Biochemist: The target is flavodoxin: MSDESTQTETENDSNNVADIKEISPPNTDNTNGKDEQPMSKTENILVAYFSHSGNTRVIANQIHESVGGDIFEIKTVDSYPNNYNAVVNLARQEQKNDYRPKLAAKVKNMDSYNVIFIGYPNWWGTMPMAVFTFLEEFDFSGKTIVPFCTHEGSALGQSVTDIKKLCPQSTILDGLAIRGSNVETAQDEVSEWLREIGITE

The starting minibinder is: MTLRELQLKRIDELHRMVERMKRVVERRGSSELVEEMAERFEAAFEKYGPVLTAEQVMEVEGQFEYTVKLHEAQ

The two are predicted to dock like this:
């Protein structure tokens, strides 16, 4: 017996979220026969991501449209610069110093989420340090973490290893890596990945 | 050719250069060859880097630095 319960409508009290929050209706739970549903409950899913160039935001939105739940953009108090030399050097310096940038907002009701998608660009071989701050802000014990990244040739790099170190009591599913040049046409790949890791259908 | 197409072409060229260099380092090829490959990469990166995005630079420069460190550790 895979899943037992049908979930009723879930209300999300995250009305303080600065981003557009168009939340799809929650999916029903899995059942057998005509009502077989290999579905996660959308009220238990958070899609959290950091994006600087916008590529990761595109993928995060594609995931969110497929799985529902809540979406949250990880933003730092001190924004990363748009000047490319400045962001390249700042990102490198943060990594070398093991720095934790302060985040501008905090997820409300993290305890309500059982499945957390964590999205980021590959910066210098791993996650931007802001994502390290995010993962250290909460206790993810017992939660399922689903990594996804955008990259320019190195796929996930060291990022999943770093997530495992930060969240040693979490279940980490197989991550998705999408080349930044392909994000606008990635919907089919995202959908297949979600099926393969057991989140949809 | 669009800017995006040029960026993709250049980052792919740079990645191929680093990958060739990495293969030589991994099989413990001559230091002279590795140094020549590194000089060619640096010249190409200086020429192409200004057209790349920040994330493209972070990835290819990061891979180059790793390859140099691997060689120096030998």

Structural biologist: Every structure and binding effect we discuss is computed rather than measured.

Biochemist: What happens with R4V in the binder's first helix, together with K69S in its third?

Structural biologist: This variant is predicted to bind better, and both replacements carry forward. R4 hydrogen-bonds to the backbone of target G180 and rests against S181, whereas valine only grazes S181. Position 69 has no lasting target contact either way, so the contacts don't explain the gain.

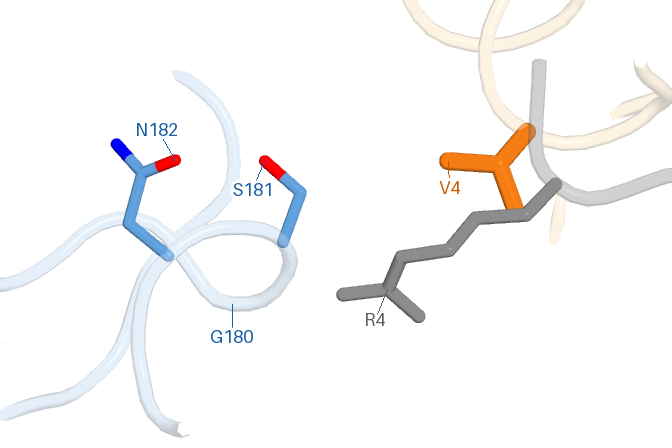
R4V near target G180, S181 and N182, with the old side chain gray, the new one orange and target residues blue. The close-ups each come from a single predicted structure, whose polar contacts are dashed; the discussion ignores those that don't recur across predictions.

Biochemist: And E55D, in the third helix?

Structural biologist: It underperforms the best design so far in silico. Aspartate keeps the hydrogen bond to target W123 and adds one to S53, but loses glutamate's packing against W123 while remaining near the negatively charged E152. The longer side chain's contact with that ring may matter more than the added bond.

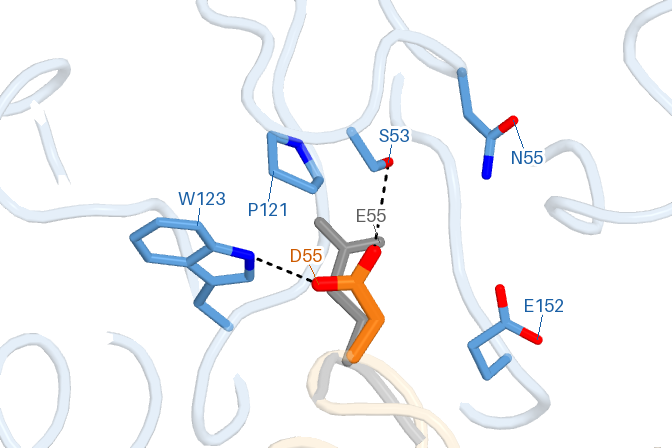
E55D beside target S53, W123 and E152.

Biochemist: What about A54W, next door?

Structural biologist: It is expected to be a far weaker binder. Alanine sits against target Y84, and with tryptophan the binder cannot be placed reliably. There is probably too little room for so large a ring.

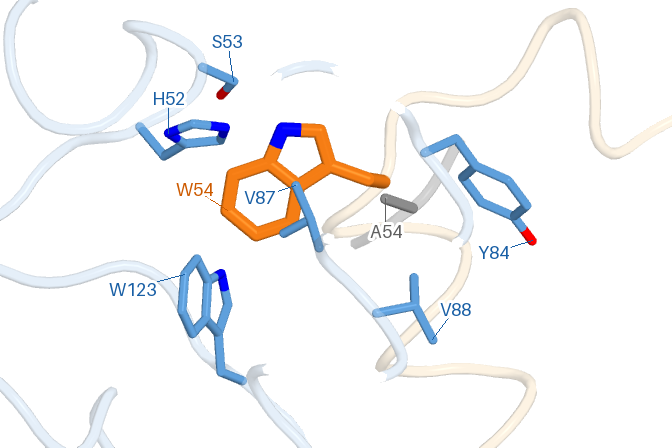
A54W with target Y84, V87, V88 and W123.

Biochemist: How does E59L fare, further along that helix?

Structural biologist: It is computed to be highly unfavorable. E59 lies along the target's H151 to S154 stretch, hydrogen-bonding to the backbone of E152, G153 and S154 and to the S154 side chain. Leucine's side chain cannot form such bonds, which may be why no dependable complex emerges.

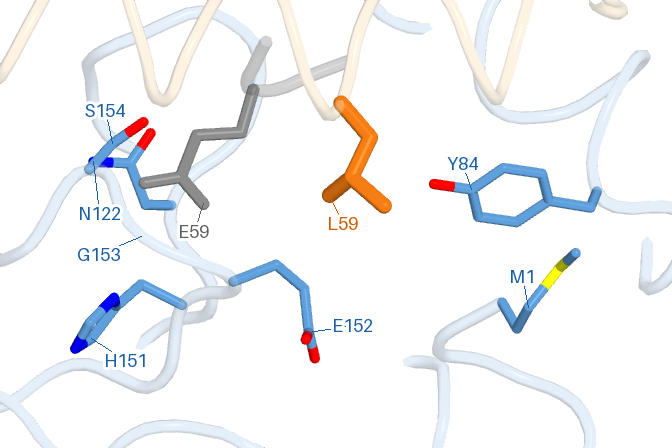
E59L beside target H151, E152, G153 and S154.

Biochemist: And E59T?

Structural biologist: It is predicted to bind worse, though the drop is smaller than with leucine. Its placement is uncertain too. Threonine offers a hydroxyl, but that is presumably a poor substitute for a carboxylate, whose charged oxygens suit a loop's backbone NH groups.

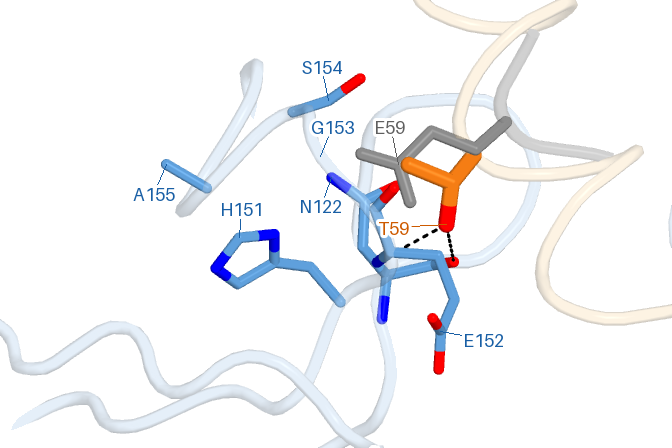
E59T with target N122 and H151 through A155.

Biochemist: What if L8E and H15K in the first helix are combined with M58S in the third?

Structural biologist: That variant underperforms badly in silico, with no trustworthy binding arrangement. Beforehand, L8 touches target S181, H15 meets G153 and hydrogen-bonds to the E152 backbone, and M58 nestles among V88, W123 and W124. Small, polar serine would cover that hydrophobic patch poorly, but any of the replacements could contribute.

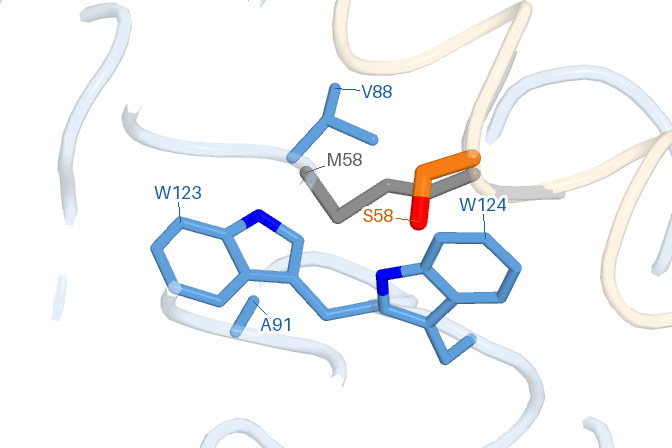
M58S near target V88, W123 and W124, with the variant overlaid on the earlier design's pose.

Biochemist: How about Q56R with E59N?

Structural biologist: The pair is predicted to bind much worse, and its contacts cannot be assigned. Q56 ordinarily leans on target E152, in the loop that E59 holds. Asparagine removes the charge at 59 and arginine adds bulk and positive charge nearby, so either might disturb that grip.

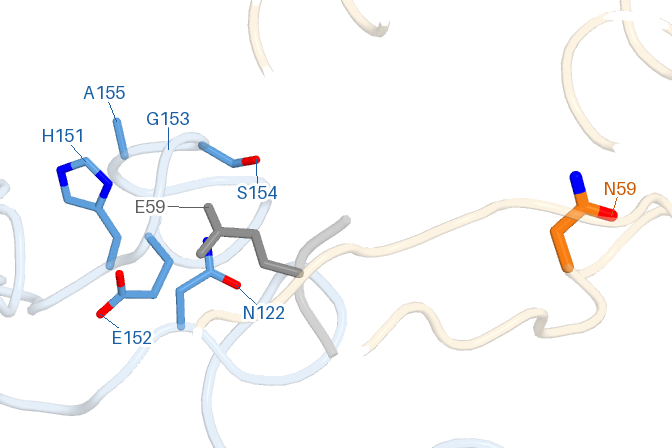
E59N near target H151 through S154, superimposed on the earlier design's pose.

Biochemist: What do M58F, E59Q and G62A do together?

Structural biologist: They are computed to be strongly unfavorable, leaving the binder without a clear position. Phenylalanine puts a rigid ring where flexible methionine fits against target V88, W123 and W124. Glutamine neutralizes the loop-binding carboxylate, and alanine adds a methyl where G62 skims W124. Their effects cannot be separated.

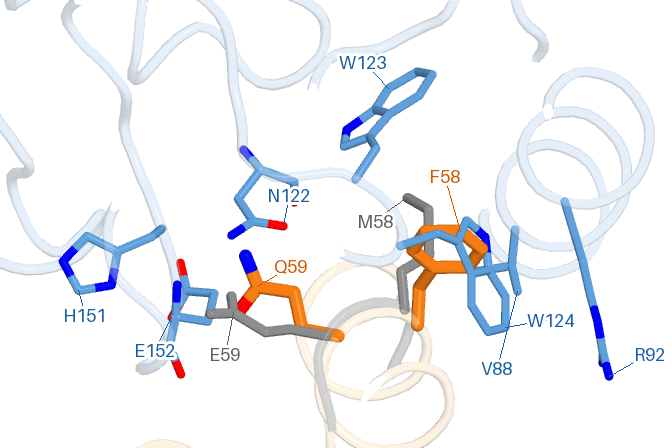
E59Q and M58F with target V88, W123, W124 and E152, overlaid on the earlier design's pose.

Biochemist: And Q56M, M58Q and E61L?

Structural biologist: This is expected to be a much weaker binder, and it has no reliable placement. In the best design so far, Q56 contacts target E152, while M58 and E61 both meet W124. A polar amide at 58 may suit that hydrophobic surface poorly, although this variant doesn't isolate it.

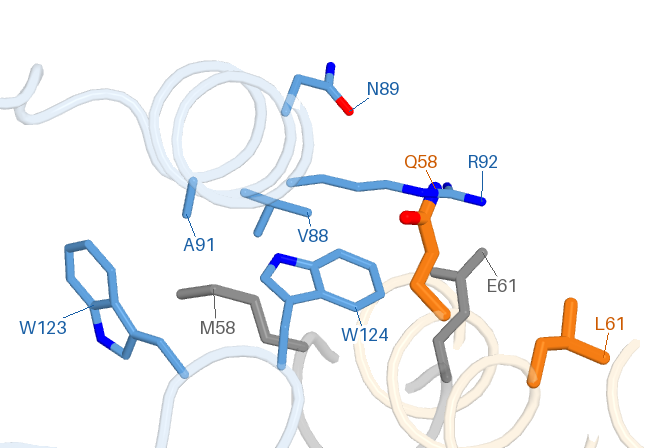
M58Q and E61L near target V88, R92, W123 and W124, superimposed on the earlier design's pose.

Biochemist: What does E59K do alone?

Structural biologist: It is predicted to bind far worse. No convincing complex is modelled, plausibly because lysine brings a positive hydrogen-bond donor to the target's E152 to S154 loop, where glutamate supplies a negative acceptor.

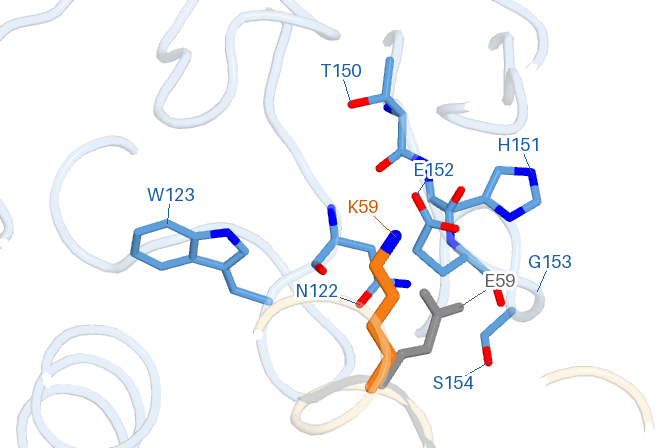
E59K beside target H151 through S154, laid onto the earlier design's pose.

Biochemist: What about L52F, in the loop before the binder's third helix?

Structural biologist: It underperforms in silico. L52 only brushes target Y84, yet with phenylalanine the binding arrangement becomes uncertain. So faint a contact doesn't account for the loss.

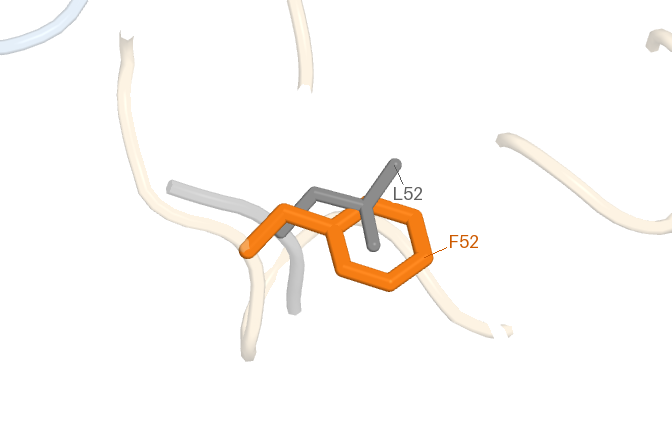
L52F, with no target residue near enough to be drawn.

Biochemist: And E55I?

Structural biologist: That is computed to be very unfavorable, with no settled placement. Isoleucine removes the like charge near target E152, but cannot make glutamate's hydrogen bond to W123. Together with E55D, this suggests that the position needs both reach and a polar tip.

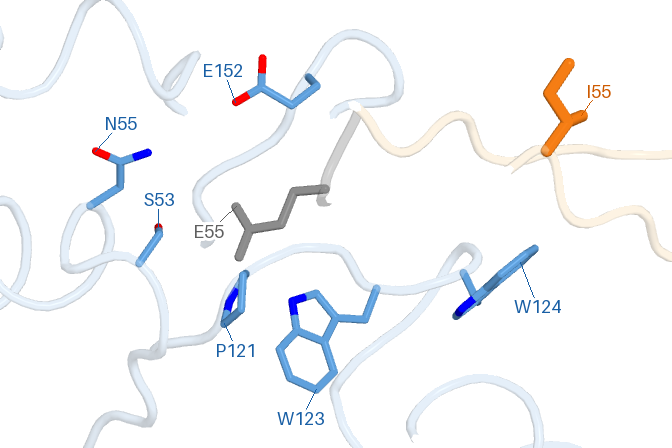
E55I near target S53, W123 and E152, overlaid on the earlier design's pose.

Biochemist: How does E59D compare?

Structural biologist: It is predicted to bind far better, and joins R4V and K69S in the best design so far. Aspartate gives up contact with target H151 but keeps the hydrogen bonds to the E152, G153 and S154 backbone and the S154 side chain. Elsewhere, binder M58 gains a backbone-to-backbone hydrogen bond with target W124, and binder Y66 now touches and hydrogen-bonds to target Q158. My inference is that a shorter side chain with the same charge holds the loop while letting the helix settle closer.

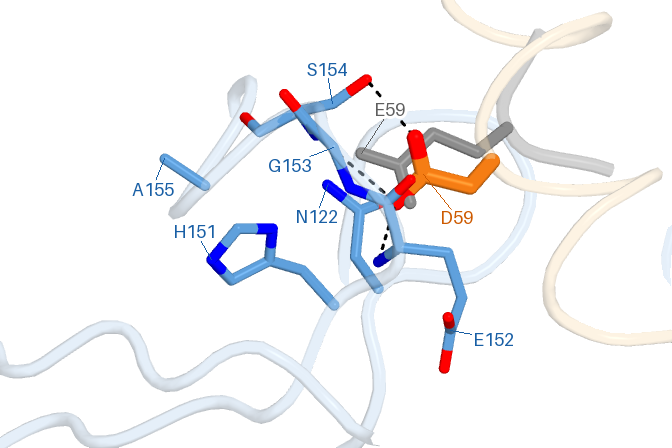
E59D beside target H151, E152, G153 and S154.

Biochemist: From there, what about A54V, E65W and Y66S in the third helix?

Structural biologist: The variant is expected to be a weaker binder. Valine extends the contact with target Y84 to V87 and V88, while binder E55 gains contact with target P121 and binder Q63 a hydrogen bond to target S154. However, E65W trades a salt bridge to target R92 and packing against W124 for glancing contacts, and Y66S loses Q158. Those losses seem to outweigh the gains.

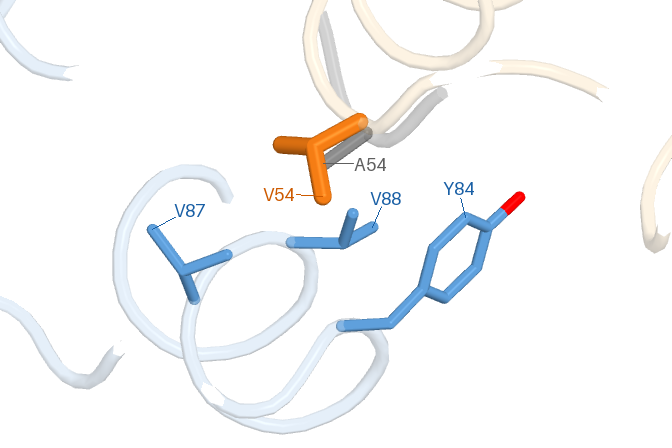
A54V with target Y84, V87 and V88.

Biochemist: And V57A, E61L and Q63F, in the same helix?

Structural biologist: Together they outperform the best design so far in silico, so all three are kept. Alanine retains target Y84 but loses V88, leucine lies against W124 as glutamate does, and position 63 still only grazes S154. Binder E55 gains contact with target P121, while binder Y66 loses its hydrogen bond and packing with Q158. Leucine may be the better partner for a tryptophan ring, but no replacement can be credited alone.

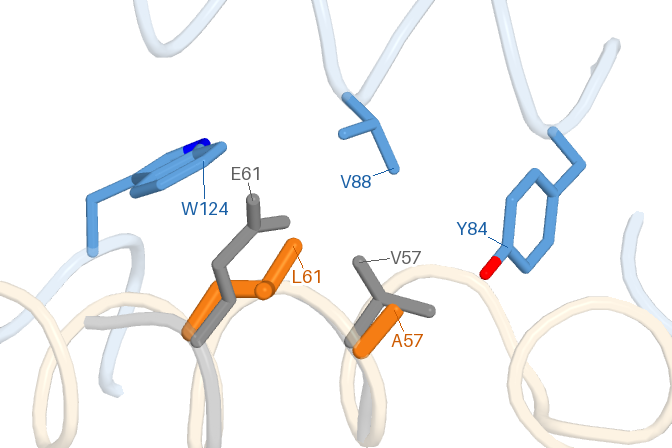
V57A and E61L near target Y84, V88 and W124, with the old binder laid onto the new pose.

Biochemist: What happens with L8E, V51I and Y66F, one in each helix?

Structural biologist: Predicted binding is about the same, so these are not adopted. L8E exchanges contact with target S181 for a salt bridge to R179, but brings a like charge near E152. V51I loses a faint contact with target D3, and phenylalanine at 66 sits more fully against Q158. These effects may cancel, or each may be small.

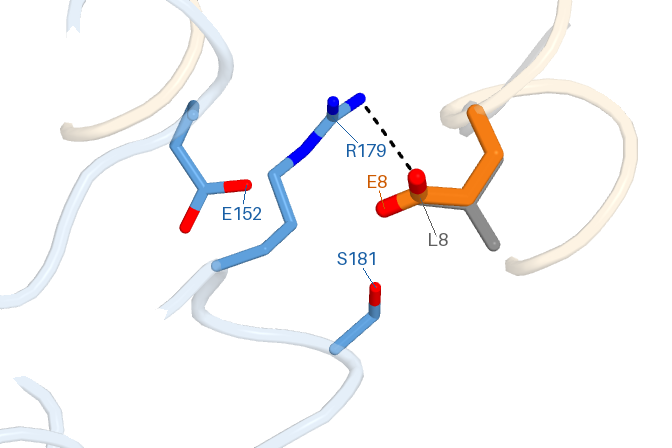
L8E with target E152, R179 and S181.

Biochemist: Which design comes out best overall?

Structural biologist: The one carrying R4V, V57A, E59D, E61L, Q63F and K69S, which has a confidently modelled interface and is predicted to bind far better than the start. Its sequence is: MTLVELQLKRIDELHRMVERMKRVVERRGSSELVEEMAERFEAAFEKYGPVLTAEQAMDVLGFFEYTVSLHEAQ

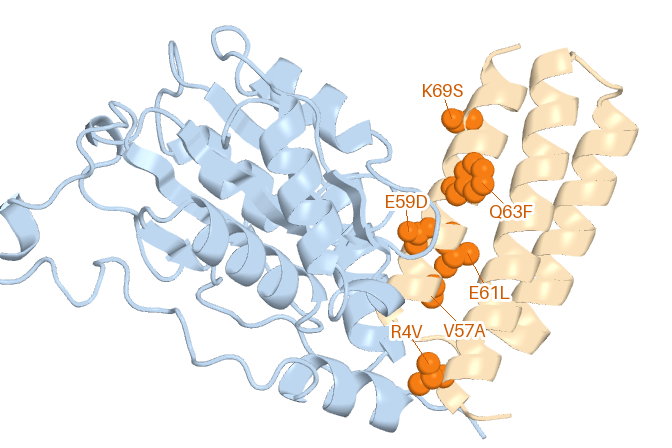
The final complex, with the target pale blue, the binder pale orange and side chains that differ from the start as orange spheres.

Biochemist: So what does this target want from a binder?

Structural biologist: The predictions favor an interface carried mainly by the third helix. The clearest preference is a carboxylate at 59, ideally aspartate, facing the target's E152 to S154 loop. Glutamate is favored at 55, where it both hydrogen-bonds to and lies against target W123.

Around these, the best design places small alanines at 54 and 57 against target Y84, methionine at 58 among V88, W123 and W124, and leucine at 61 on W124. Binder D12 and E65 form salt bridges to target R179 and R92, respectively. Support for 57, 58, 61 and 65 is less direct, since they change only alongside other positions, and D12 is never varied.

The predictions argue against neutral or positive residues at 59, a shorter or nonpolar side chain at 55, and large aromatic rings at 52 or 54. More tentatively, they also disfavor replacing M58 or giving up the E65 salt bridge.